User: A lysine ends the target chain, just beyond a strand, in a site shared with hydrophobic helix residues. How does a minibinder meet it? The target is tRNA 2-thiouridine synthesizing protein B from Acinetobacter rudis.

Target: MTSPDKSLYLVQSDYEKTLPILERIETIYSENDSIILMGEAVLHYMNQFLIEKSRIYILESELGLLNEELAPSHIKLLNSSQFADLVLEYNRCITFK

Starting design: GEVQTFVVEIENANISEEESKKLLEEALEELRDALENLKDGVEITILANPSLAKQVAAEFILFLATGPGDYIATIDIKKLPDGDIDLDIKVEFN

This is the structural model for those sequences.
């Protein structure tokens, strides 16, 4: 029995475009999927859709964008090597800009 | 408009770190040229060992984050029976 397909969503959009993108992801998101927030999209880290998920990631290098000293409990941090490893764990990686 | 396709095959398992970095830079330059020529879309197919495929996928995602314009990029990842990885990268502009 093969594992089910799973997708990795990379949200690289400007701040003002990110909410519609997250709403679109919510309509297609499945339990095994994961989300990485990058750039200005990181500022949406407390979005209600994201808070309830266990596979939400931000790059360590961008932690300074948060108005907090530590990442919230629902956010997992990635260094560059972990980011590359994560990408290869998924059948499909989709980036939104 | 038409989607233009580029195929990059890196079939040799004995590629040095320096050779793999050079091949990655060449693949990124091809992508940059396609983006600058205002094409409707680009598809790049890369066949590589797991170490190089990891590097290529991560660098392409980061490279795309800095590009101008709105687009959706999809990377399909298929692990082949011989251990190599087939990366199919599609970029479509809005």
């Amino acid at each position: 029995m093969t594992s089910p397909d799973k997708s990795l969503y990379l949200v690289q959009s400007d701040y003002e475009k990110t909410l519609p993108i997250l709403e679109r992801i919510e309509t297609i998101y499945s339990e095994n999927d994961s989300i990485i927030l990058m750039g200005e999209a990181v500022l949406h880290y407390m979005n209600q859709f994201l808070i309830e998920k266990s596979r939400i990631y931000i790059l360590e290098s961008e932690l300074g964008l948060l108005n907090e000293e530590l990442a919230p409990s629902h956010i997992k941090l990635l260094n560059s090597s972990q980011f590359a490893d994560l990408v290869l764990e998924y059948n499909r990686c989709i980036t939104f800009k | 408009g038409e989607v233009q396709t580029f195929v990059v095959e890196i079939e040799n398992a004995n590629i040095s770190e320096e050779e793999s970095k050079k091949l990655l830079e060449e693949a990124l330059e091809e992508l940059r040229d396609a983006l600058e020529n205002l094409k409707d879309g680009v598809e790049i197919t890369i066949l590589a060992n797991p170490s190089l495929a990891k590097q290529v996928a991560a660098e392409f995602i980061l490279f795309l984050a800095t590009g101008p314009g709105d687009y959706i990029a999809t990377i399909d990842i298929k692990k082949l029976p011989d251990g190599d990885i087939d990366l199919d990268i599609k970029v479509e502009f809005n």

Reply: The binder's third strand pairs with the target's backbone from N91 to that lysine, K97, while its second helix covers target L10, F83, A84, V87 and L88. All structures here are computed, and each effect reflects a model's rating of the interface, not a measurement.

User: Is the D76A variant worse at binding than the starting design?

Reply: No, they are predicted to be comparable. The substitution removes the binder strand's salt bridge with target R92 and leaves alanine grazing target N91, so that bridge seems dispensable. With nothing gained, D76 stays.

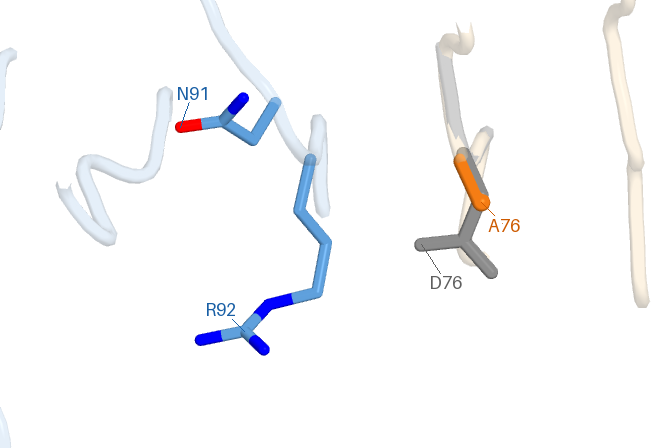
D76A beside target N91 and R92, with the old side chain gray, the new one orange and target residues blue. In every panel, a dashed line is a polar contact in that particular model; the discussion ignores those that don't recur across predictions.

User: Suppose I say A73M/K79F would impair recognition of the target. True?

Reply: True, the prediction is far worse. On the binder's strand, A73 pairs with the backbone of target T95, and K79 brushes target L88. The variant cannot be placed reliably, and neither substitution can be blamed alone.

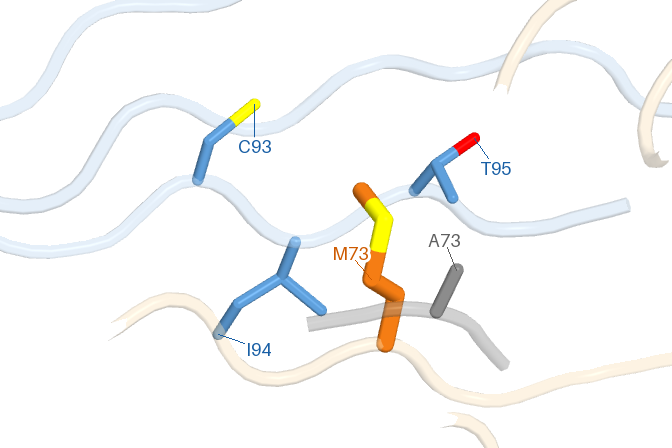
A73M, laid onto the earlier pose, near target C93, I94 and T95.

User: Is A58G/I75V a stronger or weaker binder than the starting design?

Reply: Stronger, by prediction, and both substitutions carry forward. Glycine gives up most of the helix alanine's contact with target F83 and A84, while valine keeps the strand's backbone bond to target C93. Binder A57 now meets target L88, and binder K54 reaches target S81, though binder A65 loses contacts. Smaller side chains may let the binder settle differently, but their contributions cannot be separated.

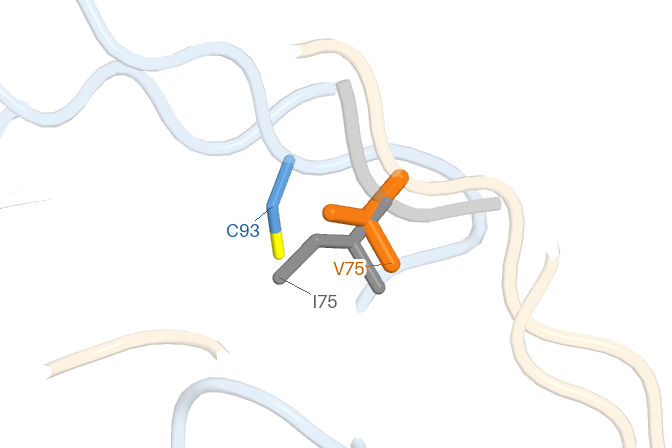
I75V beside target C93.

User: Would ordering L62N give me a better binder than I have now?

Reply: No, a worse one is expected. This helix leucine rests against target F83, whereas polar asparagine finds no lasting partner. Losing that hydrophobic contact probably outweighs the bonds gained elsewhere with target K17 and K97.

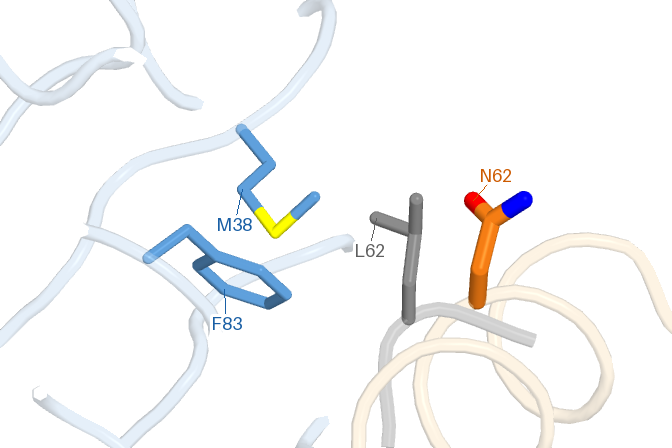
L62N near target M38 and F83.

User: Would L64F be a gain or a loss for binding?

Reply: A predicted loss. The helix leucine only skims target T95 and K97, and phenylalanine merely adds a glancing touch on target Q12. The contacts don't explain the decline.

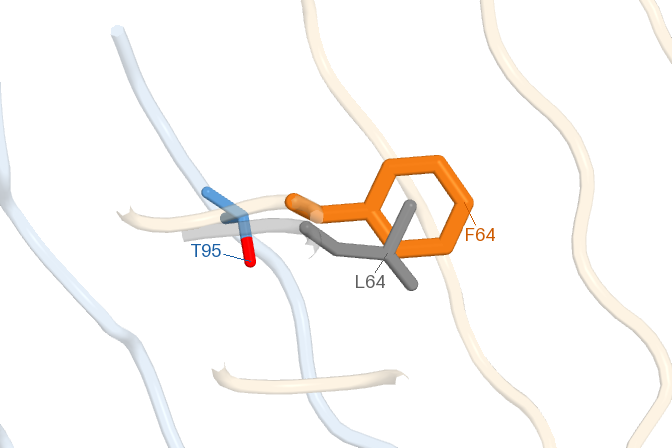
L64F beside target T95.

User: Is I61V worse at binding than the best design so far?

Reply: No, it is predicted to be better, and it is kept. Isoleucine at this helix position leans on target V87, while valine also reaches target L10, F83 and C93. Binder Y71 regains its backbone bond with target K97 too. Removing a methyl group may let the helix nestle into this hydrophobic patch.

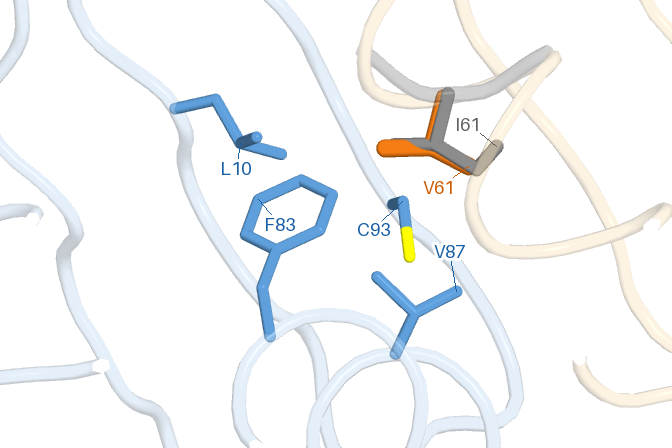
I61V among target L10, F83, V87 and C93.

User: A65Q would impair recognition. True?

Reply: True, and severely, in the model. Near the end of the binder's helix, alanine sits against target L10 and M38. Glutamine keeps the backbone bond to target K97 but lies against target Q12 instead, suggesting that a long polar side chain fits the hydrophobic spot poorly.

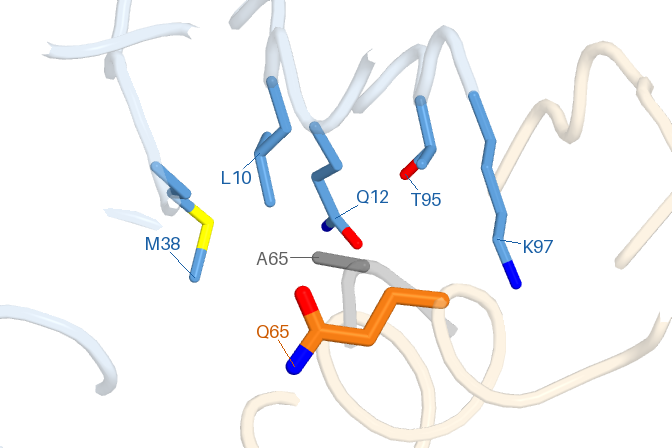
A65Q with target L10, Q12, M38, T95 and K97.

User: Is A53S stronger or weaker than the best design so far?

Reply: Much stronger, as computed, so it carries forward. The helix alanine hardly reaches target L88, serine has no persistent target contact, and binder A65 loses its hold on target L10. These contacts don't account for the improvement.

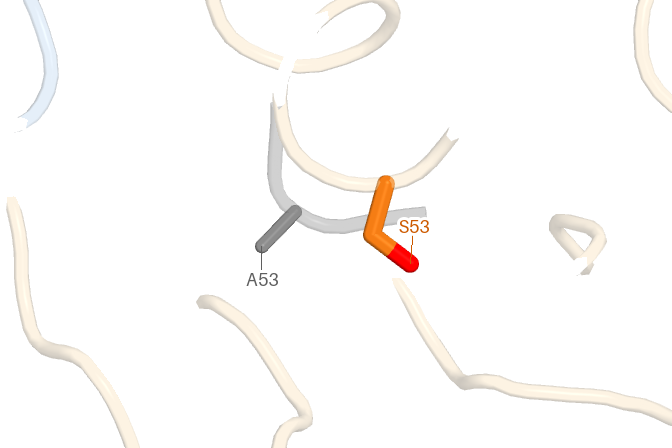
A53S, with no target residue close enough to draw.

User: Would ordering I72E get me a better binder?

Reply: No, the model expects a worse one. The strand isoleucine lies against target F96. Glutamate keeps that contact and adds a salt bridge with target R24, but the bridge apparently cannot make up for placing a charge against an aromatic ring.

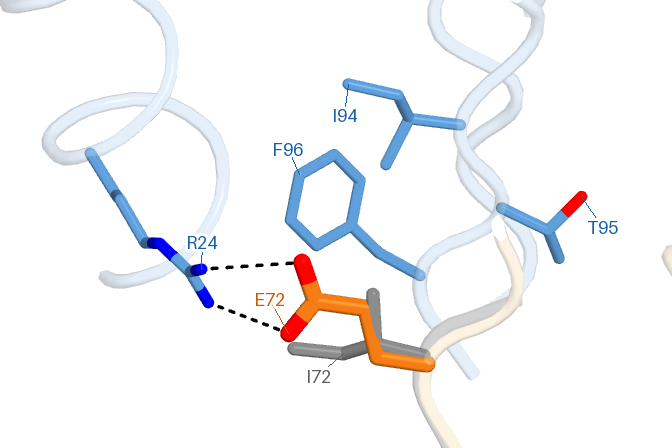
I72E with target R24, I94, T95 and F96.

User: Is Y71Q a gain or a loss?

Reply: A large predicted loss. This strand tyrosine pairs backbones with target K97 and also lies against it. With glutamine, no dependable binding arrangement emerges. Glutamine could make the same backbone bond, so the ring probably matters, perhaps by supporting the lysine's hydrocarbon stem.

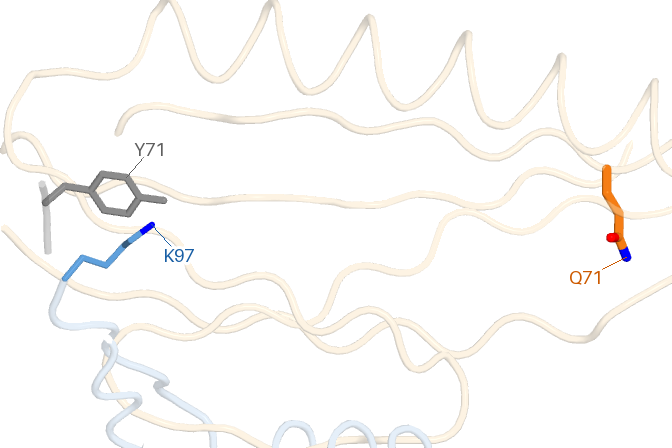
Y71Q, laid onto the earlier pose, beside target K97.

User: Does A73H bind worse than the best design so far?

Reply: Yes, far worse in the prediction. Histidine keeps alanine's backbone pairing with target T95 and adds a hydrogen bond and packing there. However, binder V61 loses target L10, binder I72 loses target F96, and binder Y71 loses its backbone bond with target K97. The extra bulk may wedge the surfaces apart.

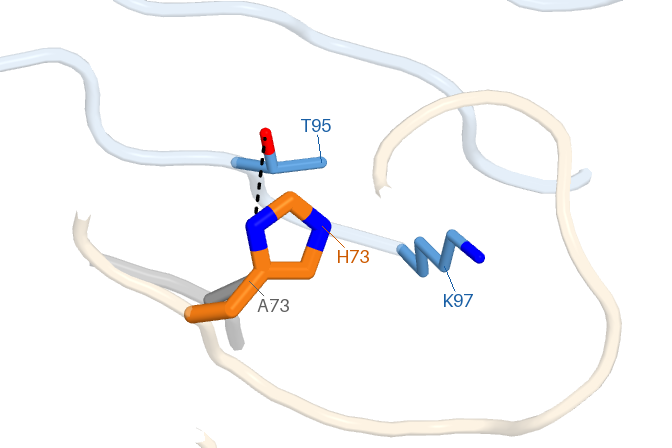
A73H near target T95 and K97.

User: T66V would impair recognition. Is that so?

Reply: Yes, predicted recognition falls sharply. The threonine makes only light contact with target Q12, M38 and K97, yet the valine variant has no trustworthy placement. The two are similar in size, so the hydroxyl may help shape the end of the binder's helix, though the contacts don't show this.

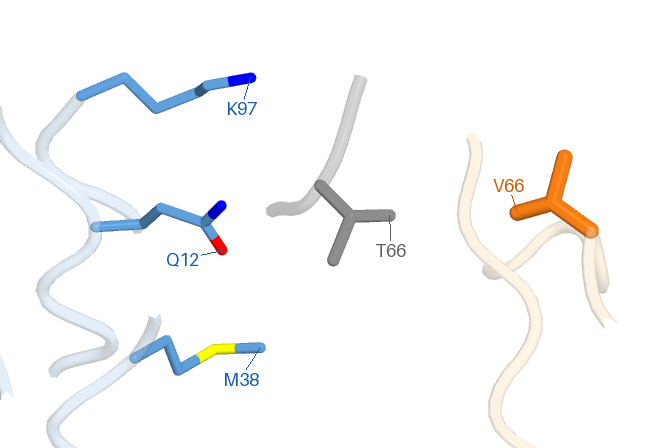
T66V, laid onto the earlier pose, near target Q12, M38 and K97.

User: Does A65M make a stronger or weaker binder?

Reply: A much weaker one, by prediction. Methionine keeps alanine's contacts with target M38 and K97, extends to target L10 and F83, and gains a backbone bond to target Q12. Meanwhile binder V61 loses target L10. As with glutamine, the side chain may be too long, even though it is hydrophobic.

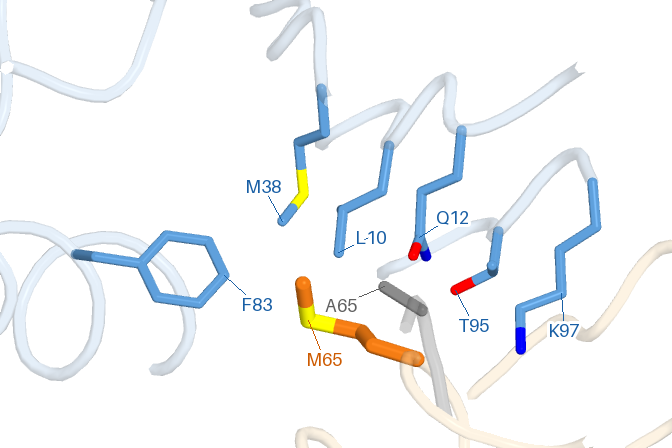
A65M with target L10, Q12, M38, F83, T95 and K97.

User: Would ordering A65S improve on what I have?

Reply: No, expect a far worse binder. Alanine sits against target M38 and bonds through its backbone to target K97, but the serine variant cannot be docked with confidence. Size alone doesn't explain that, so the position seems to need something both small and nonpolar.

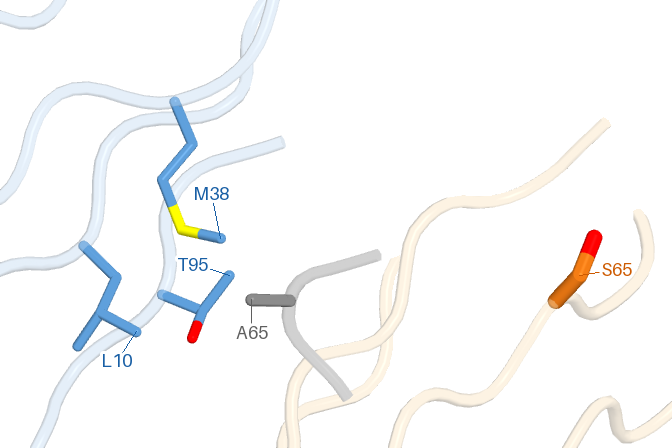
A65S, laid onto the earlier pose, near target L10, M38 and T95.

User: Would L62I be a gain or a loss?

Reply: A heavy loss, as modelled. Leucine contacts target F83, while isoleucine leaves the complex without a reliable arrangement. Hydrophobicity is apparently not enough: branching next to the backbone may suit the helix or this surface less well.

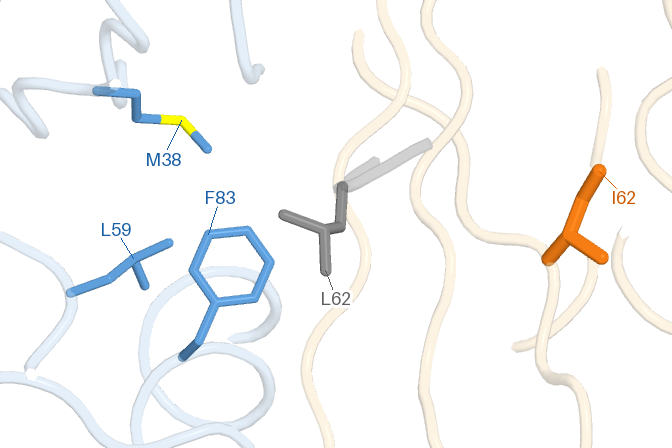
L62I, laid onto the earlier pose, near target M38, L59 and F83.

User: Is I77E worse at binding than the best design so far?

Reply: Yes, it is predicted to be worse. The strand isoleucine touches target V87 and N91 and pairs with the latter's backbone. Glutamate contacts target L88 instead, the binder shifts, and binder Y71 loses target K97. A charge here probably unseats a hydrophobic anchor.

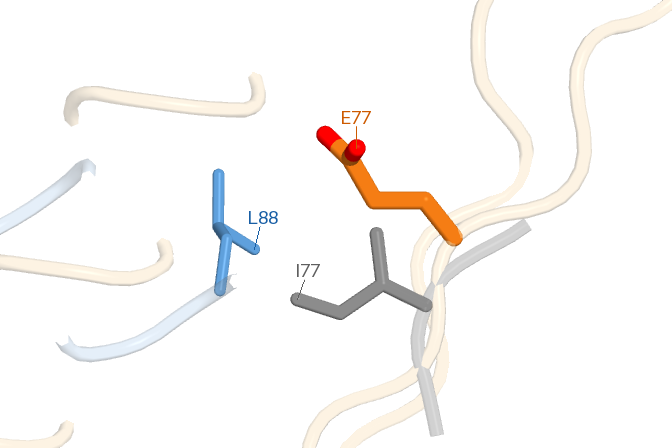
I77E beside target L88, with the old binder laid onto the new pose.

User: G69P would impair recognition. True or not?

Reply: True, with a large predicted drop. Either residue in this binder loop only grazes target K97. With proline, binder A65 and Y71 lose their backbone bonds to that lysine, though binder L64 gains one, and binder I72 loses target F96. The rigid ring may distort the turn between helix and strand.

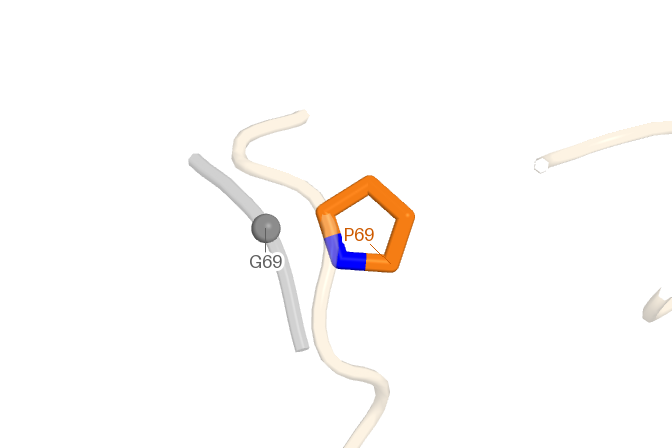
G69P, with no target residue close enough to draw.

User: Is L62S stronger or weaker?

Reply: Far weaker, in the model. Serine still touches target F83, as leucine does, but binder A65 loses its backbone bond to target K97. Taken with asparagine and isoleucine, this suggests that leucine's shape and hydrophobic bulk both matter.

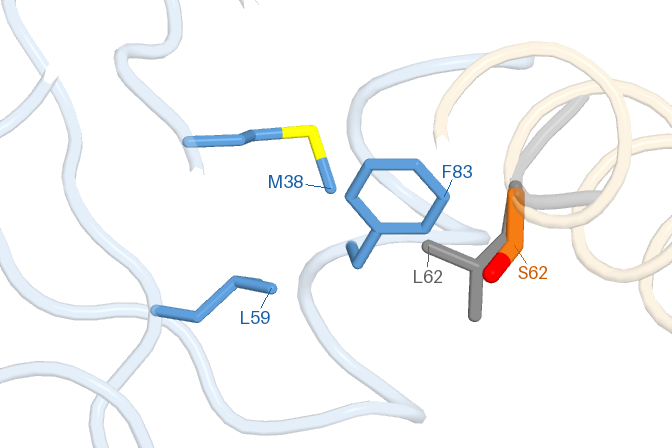
L62S near target M38, L59 and F83.

User: Which design comes out best, and what does this target want?

Reply: The design with A53S/A58G/I61V/I75V, which has a confident predicted interface and rates far above the start.

Final design: GEVQTFVVEIENANISEEESKKLLEEALEELRDALENLKDGVEITILANPSLSKQVAGEFVLFLATGPGDYIATVDIKKLPDGDIDLDIKVEFN

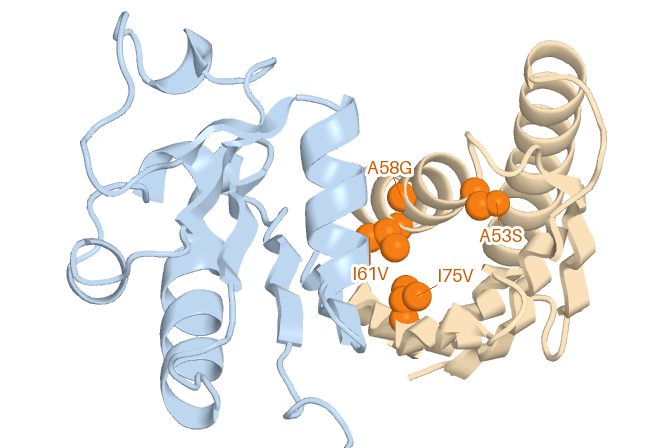
The final complex, with the target pale blue, the binder pale orange and the changed side chains as orange spheres.

The predictions favor a binder strand paired with target N91, C93, T95 and K97 through I77, V75, A73 and Y71. They prefer tyrosine at 71, something small at 73, and hydrophobic side chains at 72 and 77, facing target F96 and V87. Binder D76's salt bridge with target R92 looks optional.

On the binder's helix, they favor closely fitted nonpolar residues: V61 against target L10 and V87, L62 against target F83, and A65 against target M38. Binder K54 bridges to target D85, though no step tests it. S53 helps for unclear reasons, and G58 and V75 are supported only as a pair.

Around the turn, the predictions favor keeping binder L64, T66 and G69. They argue against bulk at binder positions 65 and 73, polar residues at 62 and 65, and glutamate at 72 and 77, even where the substitution brings new contacts.